# Mutating an antibody Fv against a DUF1902 domain-containing protein

The target was a DUF1902 domain-containing protein from Pseudomonadota: MPTGKMIHVKAIWDDEANVWVAESDDIPGLITEASGWERLMEKLRVLIPELLEANGMLEEGTESEIPFHLLGERRETIHYRAA

We started from this Fv, with its heavy chain (HC) and light chain (LC) each numbered sequentially: VH: QVQLVQSGAEVKKPGASVKVSCKAFGYTFTLFNIHWVRQAPGQGLEWVGWINPDNGKTNYAQKFQGRVTMTRDTSISTAYMELSRLRSDDTAVYYCARALSGIIMLTIWGQGTMVTVSS VL: DIQMTQSPSSVSASVGDRVTIACRASESIGNFLNWYQQRPGKAPQLLIYAASYLLSGVPSRFSGSGSGTDFTLTINSLQPEDFATYYCQQGNFKTSTFGGGTKLEIK

In silico complex, binder last:
Amino acid sequence: MPTGKMIHVKAIWDDEANVWVAESDDIPGLITEASGWERLMEKLRVLIPELLEANGMLEEGTESEIPFHLLGERRETIHYRAA
Amino acid sequence: QVQLVQSGAEVKKPGASVKVSCKAFGYTFTLFNIHWVRQAPGQGLEWVGWINPDNGKTNYAQKFQGRVTMTRDTSISTAYMELSRLRSDDTAVYYCARALSGIIMLTIWGQGTMVTVSS
Amino acid sequence: DIQMTQSPSSVSASVGDRVTIACRASESIGNFLNWYQQRPGKAPQLLIYAASYLLSGVPSRFSGSGSGTDFTLTINSLQPEDFATYYCQQGNFKTSTFGGGTKLEIK
Repeated sequence: MPTGKMIHVKAIWDDEANVWVAESDDIPGLITEASGWERLMEKLRVLIPELLEANGMLEEGTESEIPFHLLGERRETIHYRAA
Repeated sequence: QVQLVQSGAEVKKPGASVKVSCKAFGYTFTLFNIHWVRQAPGQGLEWVGWINPDNGKTNYAQKFQGRVTMTRDTSISTAYMELSRLRSDDTAVYYCARALSGIIMLTIWGQGTMVTVSS
Repeated sequence: DIQMTQSPSSVSASVGDRVTIACRASESIGNFLNWYQQRPGKAPQLLIYAASYLLSGVPSRFSGSGSGTDFTLTINSLQPEDFATYYCQQGNFKTSTFGGGTKLEIK
């Protein structure tokens, strides 16, 4: 993993499945889902380092900080009748 | 170290059931799905299904619907696969594996459990 | 159901050869295609994910290509330890299917 490179993760709400679907162009194979935002964060904290390691981007036995940016998008429709 | 350890070999008669266990070590068990894949002697790999250990939700291959039940016990980080109404063509090695990603990347595999169904 | 067809079902080759294994999906699966190596008596091991990404620790002589319905695993400069059976696998969020396998035999 290049030093100082921010990992960008995008999450889109899937109305049919009622889950956030997250993926990233910065990490090959990163795609996952969770029903809640905090659960998604918990998954990403494990998945991101494991995929970086699988890609040979982390040195075994060293500690590193892995910054990432998670952006969520959710579209909703409000059904409303004005009085 | 991340690993999956399965229960030992089983010999069963036709019509019986078998329950294979898969214990997870070295990661948070509830975060990733556990998949089951079998392989009959001399044959290819066959996907059986998955379980989400967090909520217990399952998805089974159509071939196994009605005969397979996948469960888990989160207190001991263990997944189970039970196959009922066994027949001789269920003789196979049954593997558990952890999916790393939503594209089903099976990165960690158990050692396999031989299930033999014979009269 | 998505069907995965591998060819050939077996291949004999010599050390140093280049070997190509094909996998075809019955419908487009994007790049949701993985390759596994299985040695006799062992569990399968992931080699390549998302069609072309080589797992860390897998020798660089392995490569994958393709998208949609047609995919290829290539082994350049075949080594004795590469004698094994290879499987392609499609996998989305919901289901998975393996190809029938290709047994690679060293002459």

Every structure here, and every gain, loss or tie, was estimated by computation rather than measured.

## Trial 1: HC Phe32→His and HC Asp54→Tyr

HC Phe32, in CDR-H1, rested on Val46 and Leu47 of a target helix and became histidine. HC Asp54, in CDR-H2, formed a salt bridge with target Arg39 and became tyrosine.

Computed binding went up, making this the running best. The histidine hydrogen-bonded to target Glu50, while target Arg39 lay against the tyrosine and bonded to the HC Thr30 backbone. Those contacts may have outweighed the ones given up.

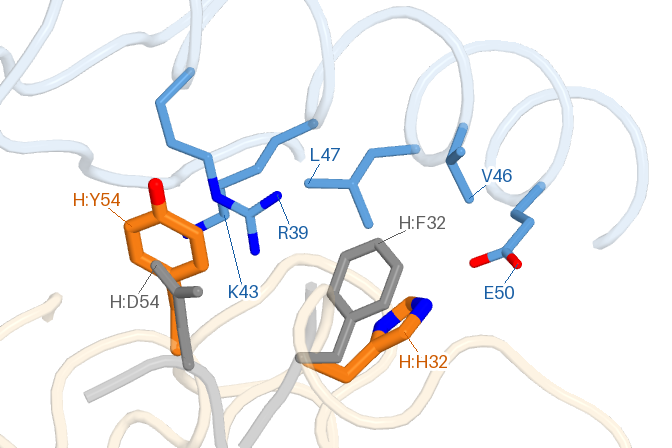
HC Phe32→His and HC Asp54→Tyr, with old side chains gray, new ones orange, and target residues including Arg39 and Glu50 blue. Only one of the repeated predictions is pictured each time, with dashes for its possible hydrogen bonds; the text follows the consensus of the predictions, so the two can differ.

## Trial 2: HC Asn52→Asp and HC Lys57→Glu

Two CDR-H2 residues turned acidic: HC Asn52, which grazed target Glu33, and HC Lys57, which just reached target Ala17.

Predicted binding was essentially unchanged, so the running best stayed. Neither acid held a lasting contact, suggesting that these positions were peripheral.

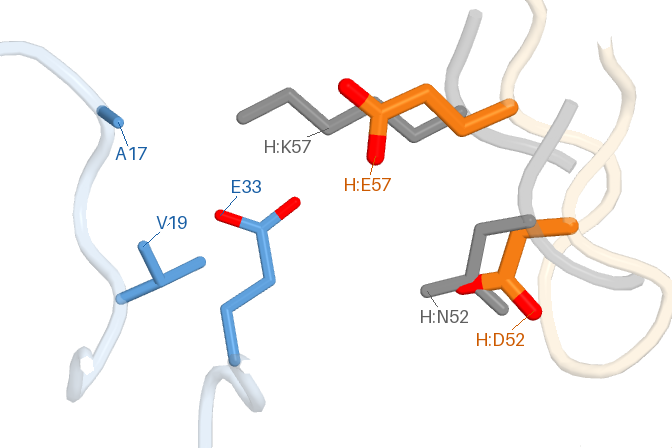
HC Asn52→Asp and HC Lys57→Glu near target Ala17, Val19 and Glu33.

## Trial 3: HC Leu31→Met and LC Phe93→Leu

Methionine replaced HC Leu31, in CDR-H1, which touched target Glu42 and Val46. Leucine replaced LC Phe93, in CDR-L3, which covered target strand residues Val21, Ile31 and Glu33.

The calculation favored the pair, and both were carried forward. The methionine added target Lys43 to its contacts, and the leucine added target Thr32. A flexible chain may have suited the helix, and a smaller one the strands.

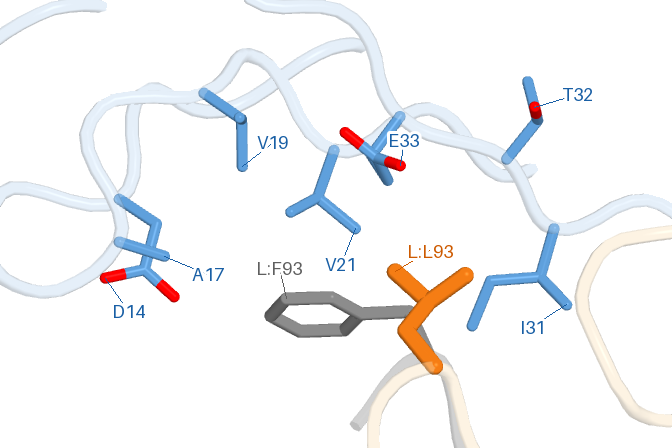
LC Phe93→Leu beside target Val21, Ile31, Thr32 and Glu33.

## Trial 4: HC Thr30→Arg and HC Leu100→Gln

HC Thr30, in CDR-H1, bonded to target Arg39 through its backbone and became arginine. HC Leu100, in CDR-H3, leaned on target helix residues Glu50 and Leu51 and became glutamine.

The predicted loss was large, and neither was kept. No reliable pose emerged, so repulsion between arginines and the loss of nonpolar packing were only possible explanations.

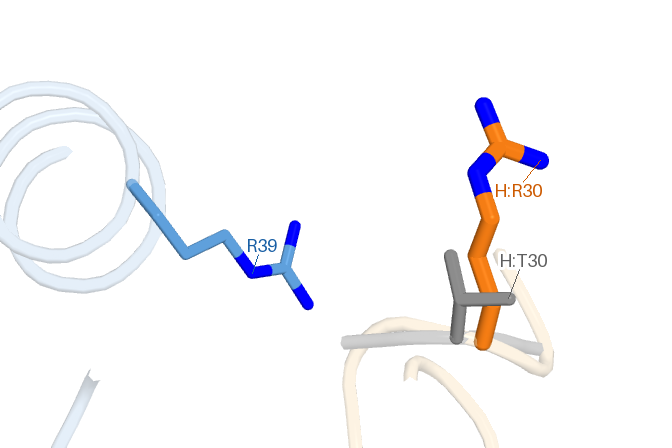
HC Thr30→Arg near target Arg39, with the variant overlaid on the earlier design's pose.

## Trial 5: HC Tyr54→Asn and HC Gly102→Glu

Asparagine replaced HC Tyr54 against target Arg39. Glutamate replaced HC Gly102, in CDR-H3, which shared a backbone hydrogen bond with target Ile31.

Computed binding went down, and the pair was dropped. The asparagine still touched target Arg39. The glutamate kept the backbone bond, hydrogen-bonded to target Thr32 and formed a salt bridge with target Lys43, but sat close to target Glu33. Repulsion there, or the missing tyrosine ring, may have cost more than the new bonds returned.

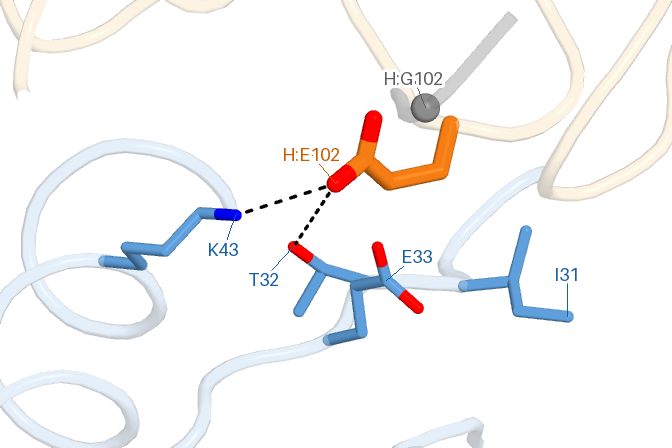
HC Gly102→Glu among target Ile31, Thr32, Glu33 and Lys43.

## Trial 6: HC Met31→Glu and HC Tyr54→Asp

Acids replaced HC Met31, which spanned target Glu42, Lys43 and Val46, and HC Tyr54, the partner of target Arg39.

The calculation strongly disfavored this variant, leaving the running best in place. The aspartate restored its salt bridge, but the glutamate only brushed target Val46. A charged group was probably a poor substitute for methionine's packing, especially near target Glu42.

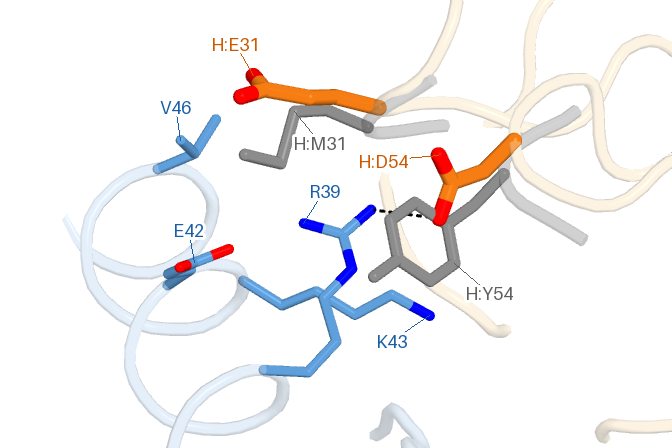
HC Met31→Glu and HC Tyr54→Asp facing target Arg39, Glu42, Lys43 and Val46.

## Trial 7: HC Ser101→His and LC Leu93→Phe

HC Ser101, in CDR-H3, hydrogen-bonded to the target backbone at Gly29 and Ile31 and touched target Leu51. It became histidine, while LC Leu93, on the target strands, returned to phenylalanine.

Predicted binding was much weaker, and both were discarded. Yet the histidine kept those bonds and touched more of the target, while the phenylalanine traded target Ile31 and Thr32 for Ala17 and Val19. The contacts did not readily explain so large a loss, though crowding at HC position 101 was possible.

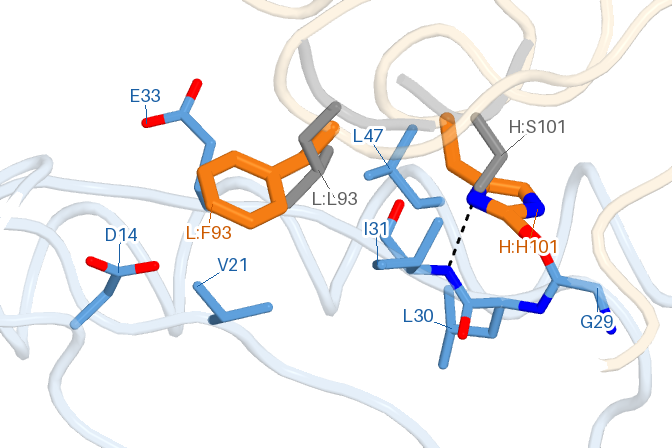
HC Ser101→His and LC Leu93→Phe with target Val21, Gly29, Ile31 and Leu47.

## Trial 8: HC Met105→Thr and LC Phe32→Tyr

HC Met105, in CDR-H3, lay against target Leu51 and was shortened to threonine. LC Phe32, in CDR-L1, lay against target Ile31 and became tyrosine.

A large predicted loss ruled the pair out. The tyrosine added a hydrogen bond to target Glu23, but the threonine made no stable contact, and HC Ser101 lost its bond to target Ile31. Losing methionine's reach may have loosened the loop.

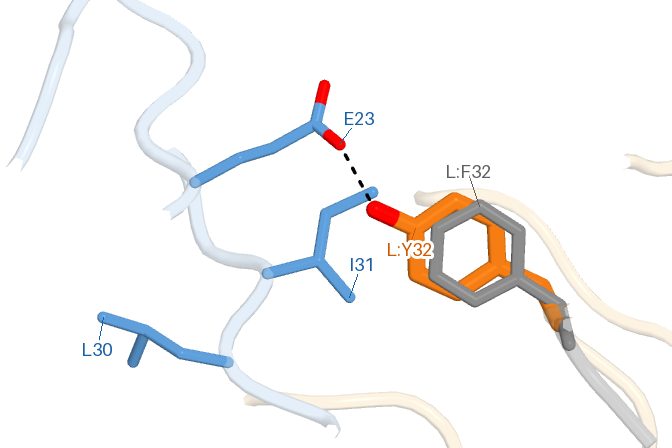
LC Phe32→Tyr beside target Glu23, Leu30 and Ile31.

## Trial 9: HC Met31→Trp and HC Ser101→Leu

Both side chains grew here: HC Met31, on the target helix, became tryptophan, and HC Ser101, bonded to the target backbone, became leucine.

Computed binding fell sharply, and the running best stood. The complex could not be modelled with confidence. Either residue may have been too bulky, and leucine had no hydroxyl to offer the backbone.

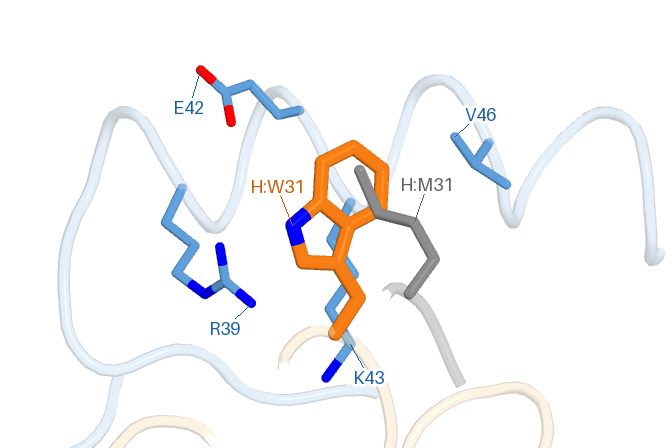
HC Met31→Trp with target Arg39, Glu42, Lys43 and Val46.

## Trial 10: LC Leu55→Asp and LC Leu93→Ile

LC Leu55, in CDR-L2, touched target Ala54 and became aspartate. LC Leu93, over target Val21 and Ile31 through Glu33, became isoleucine.

This pair was heavily disfavored by the calculation and set aside. Without a dependable pose, we could only suspect the charge at a nonpolar contact, or isoleucine's different branching.

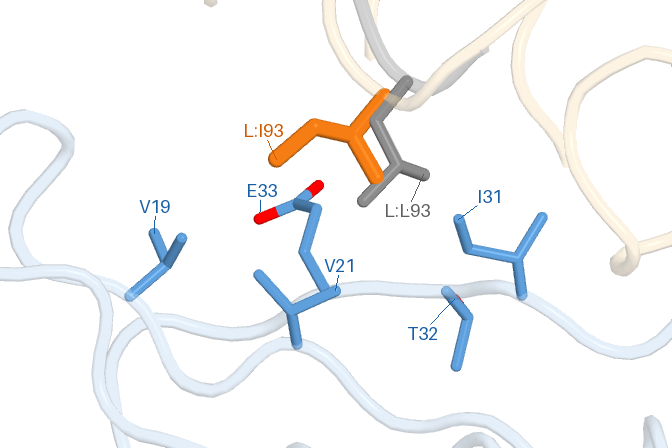
LC Leu93→Ile with target Val21, Ile31, Thr32 and Glu33.

## Trial 11: HC Ser101→Ile and HC Met105→Tyr

HC Ser101 and HC Met105 both touched target Leu51, and the serine also held the target backbone. They became isoleucine and tyrosine.

Predicted binding was far weaker, so neither stayed. The Fv's placement was uncertain; perhaps the enlarged CDR-H3 no longer fitted between the target's loop and helix.

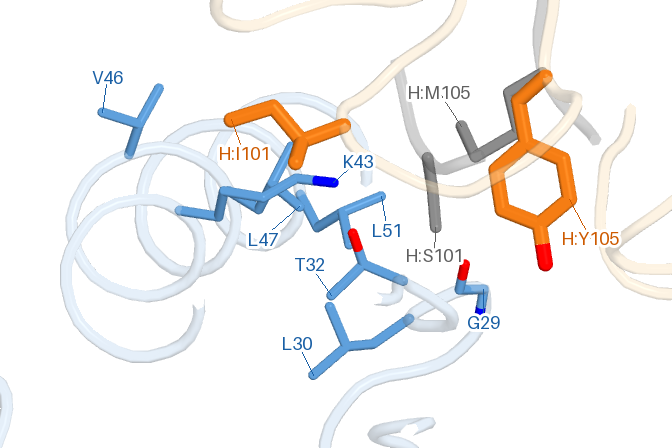
HC Ser101→Ile and HC Met105→Tyr, overlaid on the earlier design's pose, near target Gly29, Leu47 and Leu51.

## Trial 12: HC Tyr54→Asp and HC Lys57→Glu

HC Tyr54, against target Arg39, returned to aspartate. HC Lys57, which had no stable partner, became glutamate.

The result was a predicted loss, and the running best held. The salt bridge to target Arg39 returned, but the HC Thr30 bond disappeared, the glutamate approached target Glu33, and LC Leu93 lost some packing. Since the same glutamate was tolerated in trial 2, removing the tyrosine seemed the likelier cause.

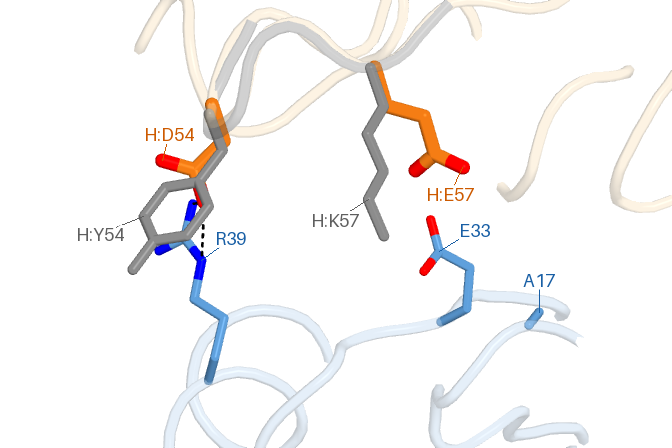
HC Tyr54→Asp and HC Lys57→Glu near target Ala17, Glu33 and Arg39.

## Trial 13: HC Ile104→Gly and LC Phe32→Lys

HC Ile104, in CDR-H3, made no consistent target contact and became glycine. LC Phe32, resting on target Ile31, became lysine.

Computed binding rose sharply, and this became the running best. The contacts did not explain it: the glycine stayed clear of the target, the lysine still touched target Ile31, and HC Ser101 lost its contact with target Leu51. Glycine may have relaxed the loop, or lysine may have complemented acidic target residues such as Glu23.

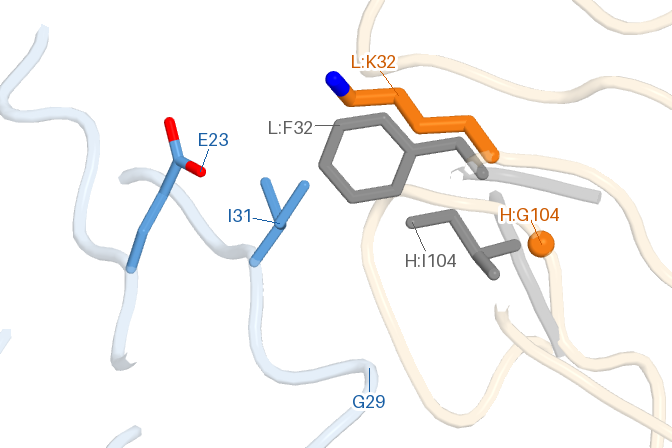
LC Phe32→Lys and HC Ile104→Gly with target Glu23, Gly29 and Ile31.

## Trial 14: HC Tyr54→Ile and HC Gly102→Glu

Isoleucine replaced HC Tyr54 on target Arg39, and glutamate replaced HC Gly102, the backbone partner of target Ile31.

The calculation gave a large loss, and both were dropped. The isoleucine still met target Arg39, but the glutamate again neighbored target Glu33, while LC Lys32 and LC Leu93 came off target Ile31. As in trial 5, repulsion was plausible but inseparable from losing the tyrosine.

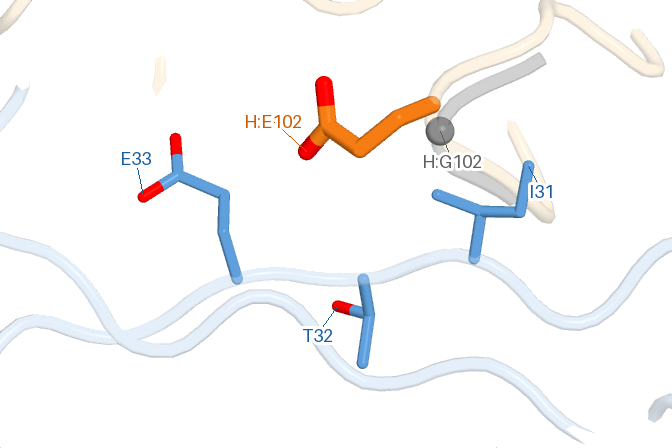
HC Gly102→Glu beside target Ile31, Thr32 and Glu33.

## Trial 15: HC Leu100→Glu and LC Leu55→Val

HC Leu100, against target Glu50 and Leu51, became glutamate. LC Leu55, against target Ala54, became valine.

Predicted binding weakened greatly, leaving the running best unchanged. The glutamate faced the like charge of target Glu50, and the shorter valine scarcely reached target Ala54. Both probably loosened the hold on the helix.

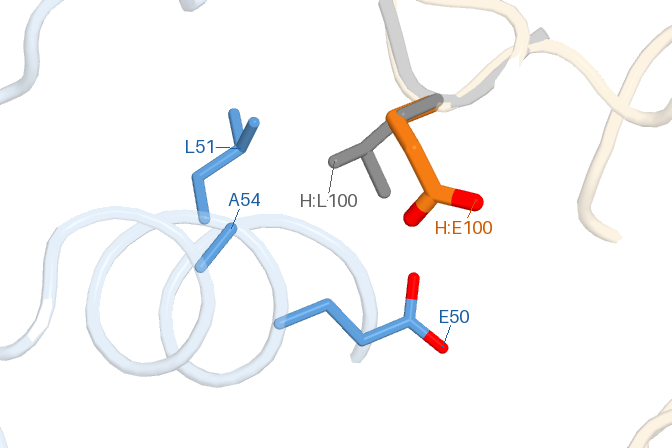
HC Leu100→Glu near target Glu50, Leu51 and Ala54.

## Trial 16: HC Met31→Asp and HC Ser101→Met

Aspartate replaced HC Met31, which by now touched target Arg39, Glu42, Lys43 and Val46. Methionine replaced HC Ser101, bonded to target Gly29 and Ile31.

Computed binding dropped steeply, and neither was retained. There was no trustworthy pose to inspect, but the result echoed earlier losses involving an acid at HC position 31 or bulk at HC position 101.

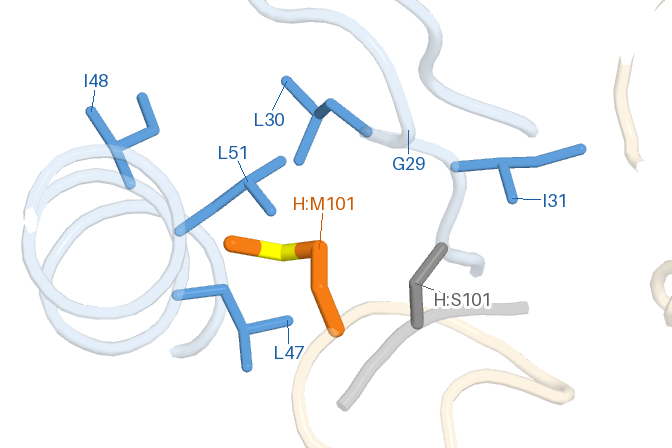
HC Ser101→Met among target Gly29, Leu30, Ile31, Leu47 and Leu51.

## Trial 17: HC Ser101→Val and LC Tyr49→Gln

HC Ser101, on the target backbone, became valine. The framework residue LC Tyr49, which covered target Pro28, Gly29 and Asn55 and hydrogen-bonded to that asparagine, became glutamine.

Strongly disfavored by the calculation, the pair was left behind. The valine touched target Leu47 and Leu51 but lacked serine's bonds. The glutamine bonded to target Asn55 and the Pro28 backbone but lacked the ring's packing. Each may have surrendered the more useful interaction.

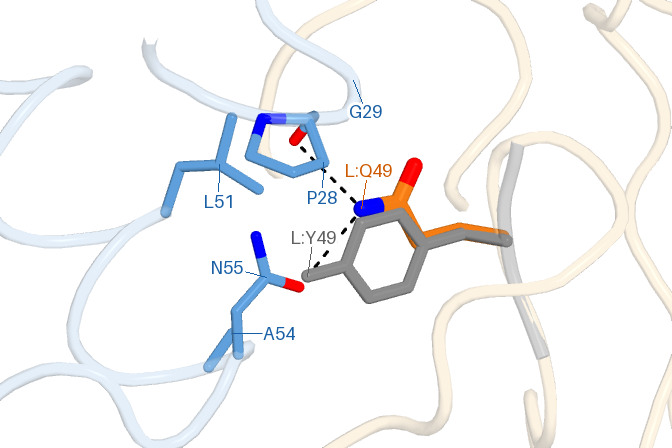
LC Tyr49→Gln beside target Pro28, Gly29 and Asn55.

## Trial 18: HC Leu100→Ile and LC Ser56→Ala

HC Leu100, on target Glu50 and Leu51, became isoleucine. LC Ser56, in CDR-L2, which touched target Ala54 and shared a backbone hydrogen bond with it, became alanine.

Predicted binding stayed about level, so the running best remained. The isoleucine still touched target Leu51, the alanine preserved the backbone bond, and HC Arg98 gained a salt bridge with target Glu50. That apparently balanced the contacts lost, including the HC Ser101 bond to target Ile31.

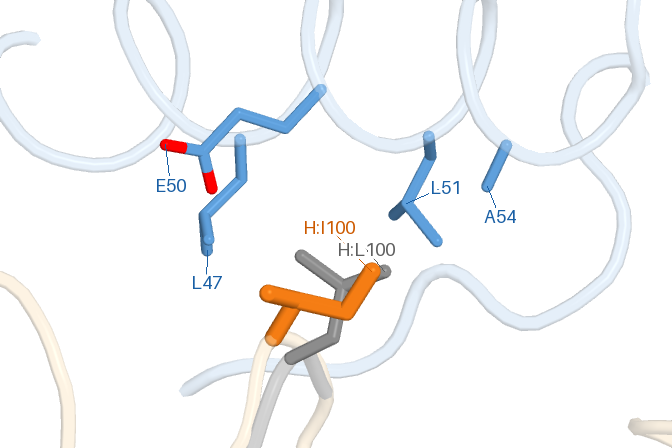
HC Leu100→Ile with target Leu47, Glu50, Leu51 and Ala54.

## The overall best and what the predictions favored

The best design came from trial 13, with far stronger predicted binding than the start. It carried HC Leu31→Met, Phe32→His, Asp54→Tyr and Ile104→Gly, together with LC Phe32→Lys and Phe93→Leu.

Its sequence was: VH: QVQLVQSGAEVKKPGASVKVSCKAFGYTFTMHNIHWVRQAPGQGLEWVGWINPYNGKTNYAQKFQGRVTMTRDTSISTAYMELSRLRSDDTAVYYCARALSGIGMLTIWGQGTMVTVSS VL: DIQMTQSPSSVSASVGDRVTIACRASESIGNKLNWYQQRPGKAPQLLIYAASYLLSGVPSRFSGSGSGTDFTLTINSLQPEDFATYYCQQGNLKTSTFGGGTKLEIK

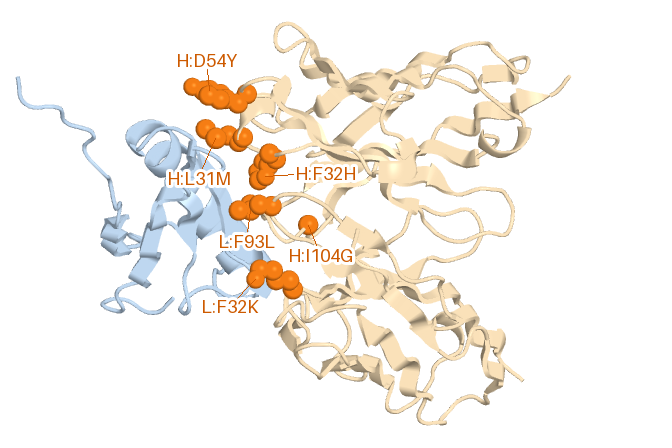
The whole final complex, with the target pale blue, the binder pale orange, and side chains that differ from the start as orange spheres.

So what did this target want? Mutations came in pairs, so each single-position preference was an inference. Along the target helix, the predictions favored HC Tyr54 on Arg39, flexible HC Met31 across Glu42, Lys43 and Val46, and hydrogen-bonding HC His32 at Glu50. They also favored aliphatic side chains at HC positions 100 and 105 on target Leu51, and LC Leu55 on target Ala54.

At the target's loop and strands, they favored small residues bonding to its backbone, HC Ser101 and Gly102, surrounded by packing from HC Ile103, LC Tyr49 and LC Leu93, together with the pairing of HC Gly104 and LC Lys32.

Finally, the predictions favored avoiding larger side chains at HC position 101, and acids at HC positions 31, 100 and 102, near target Glu42, Glu50 and Glu33 respectively. An added hydrogen bond or salt bridge was no guarantee of a predicted gain when packing was lost or like charges met.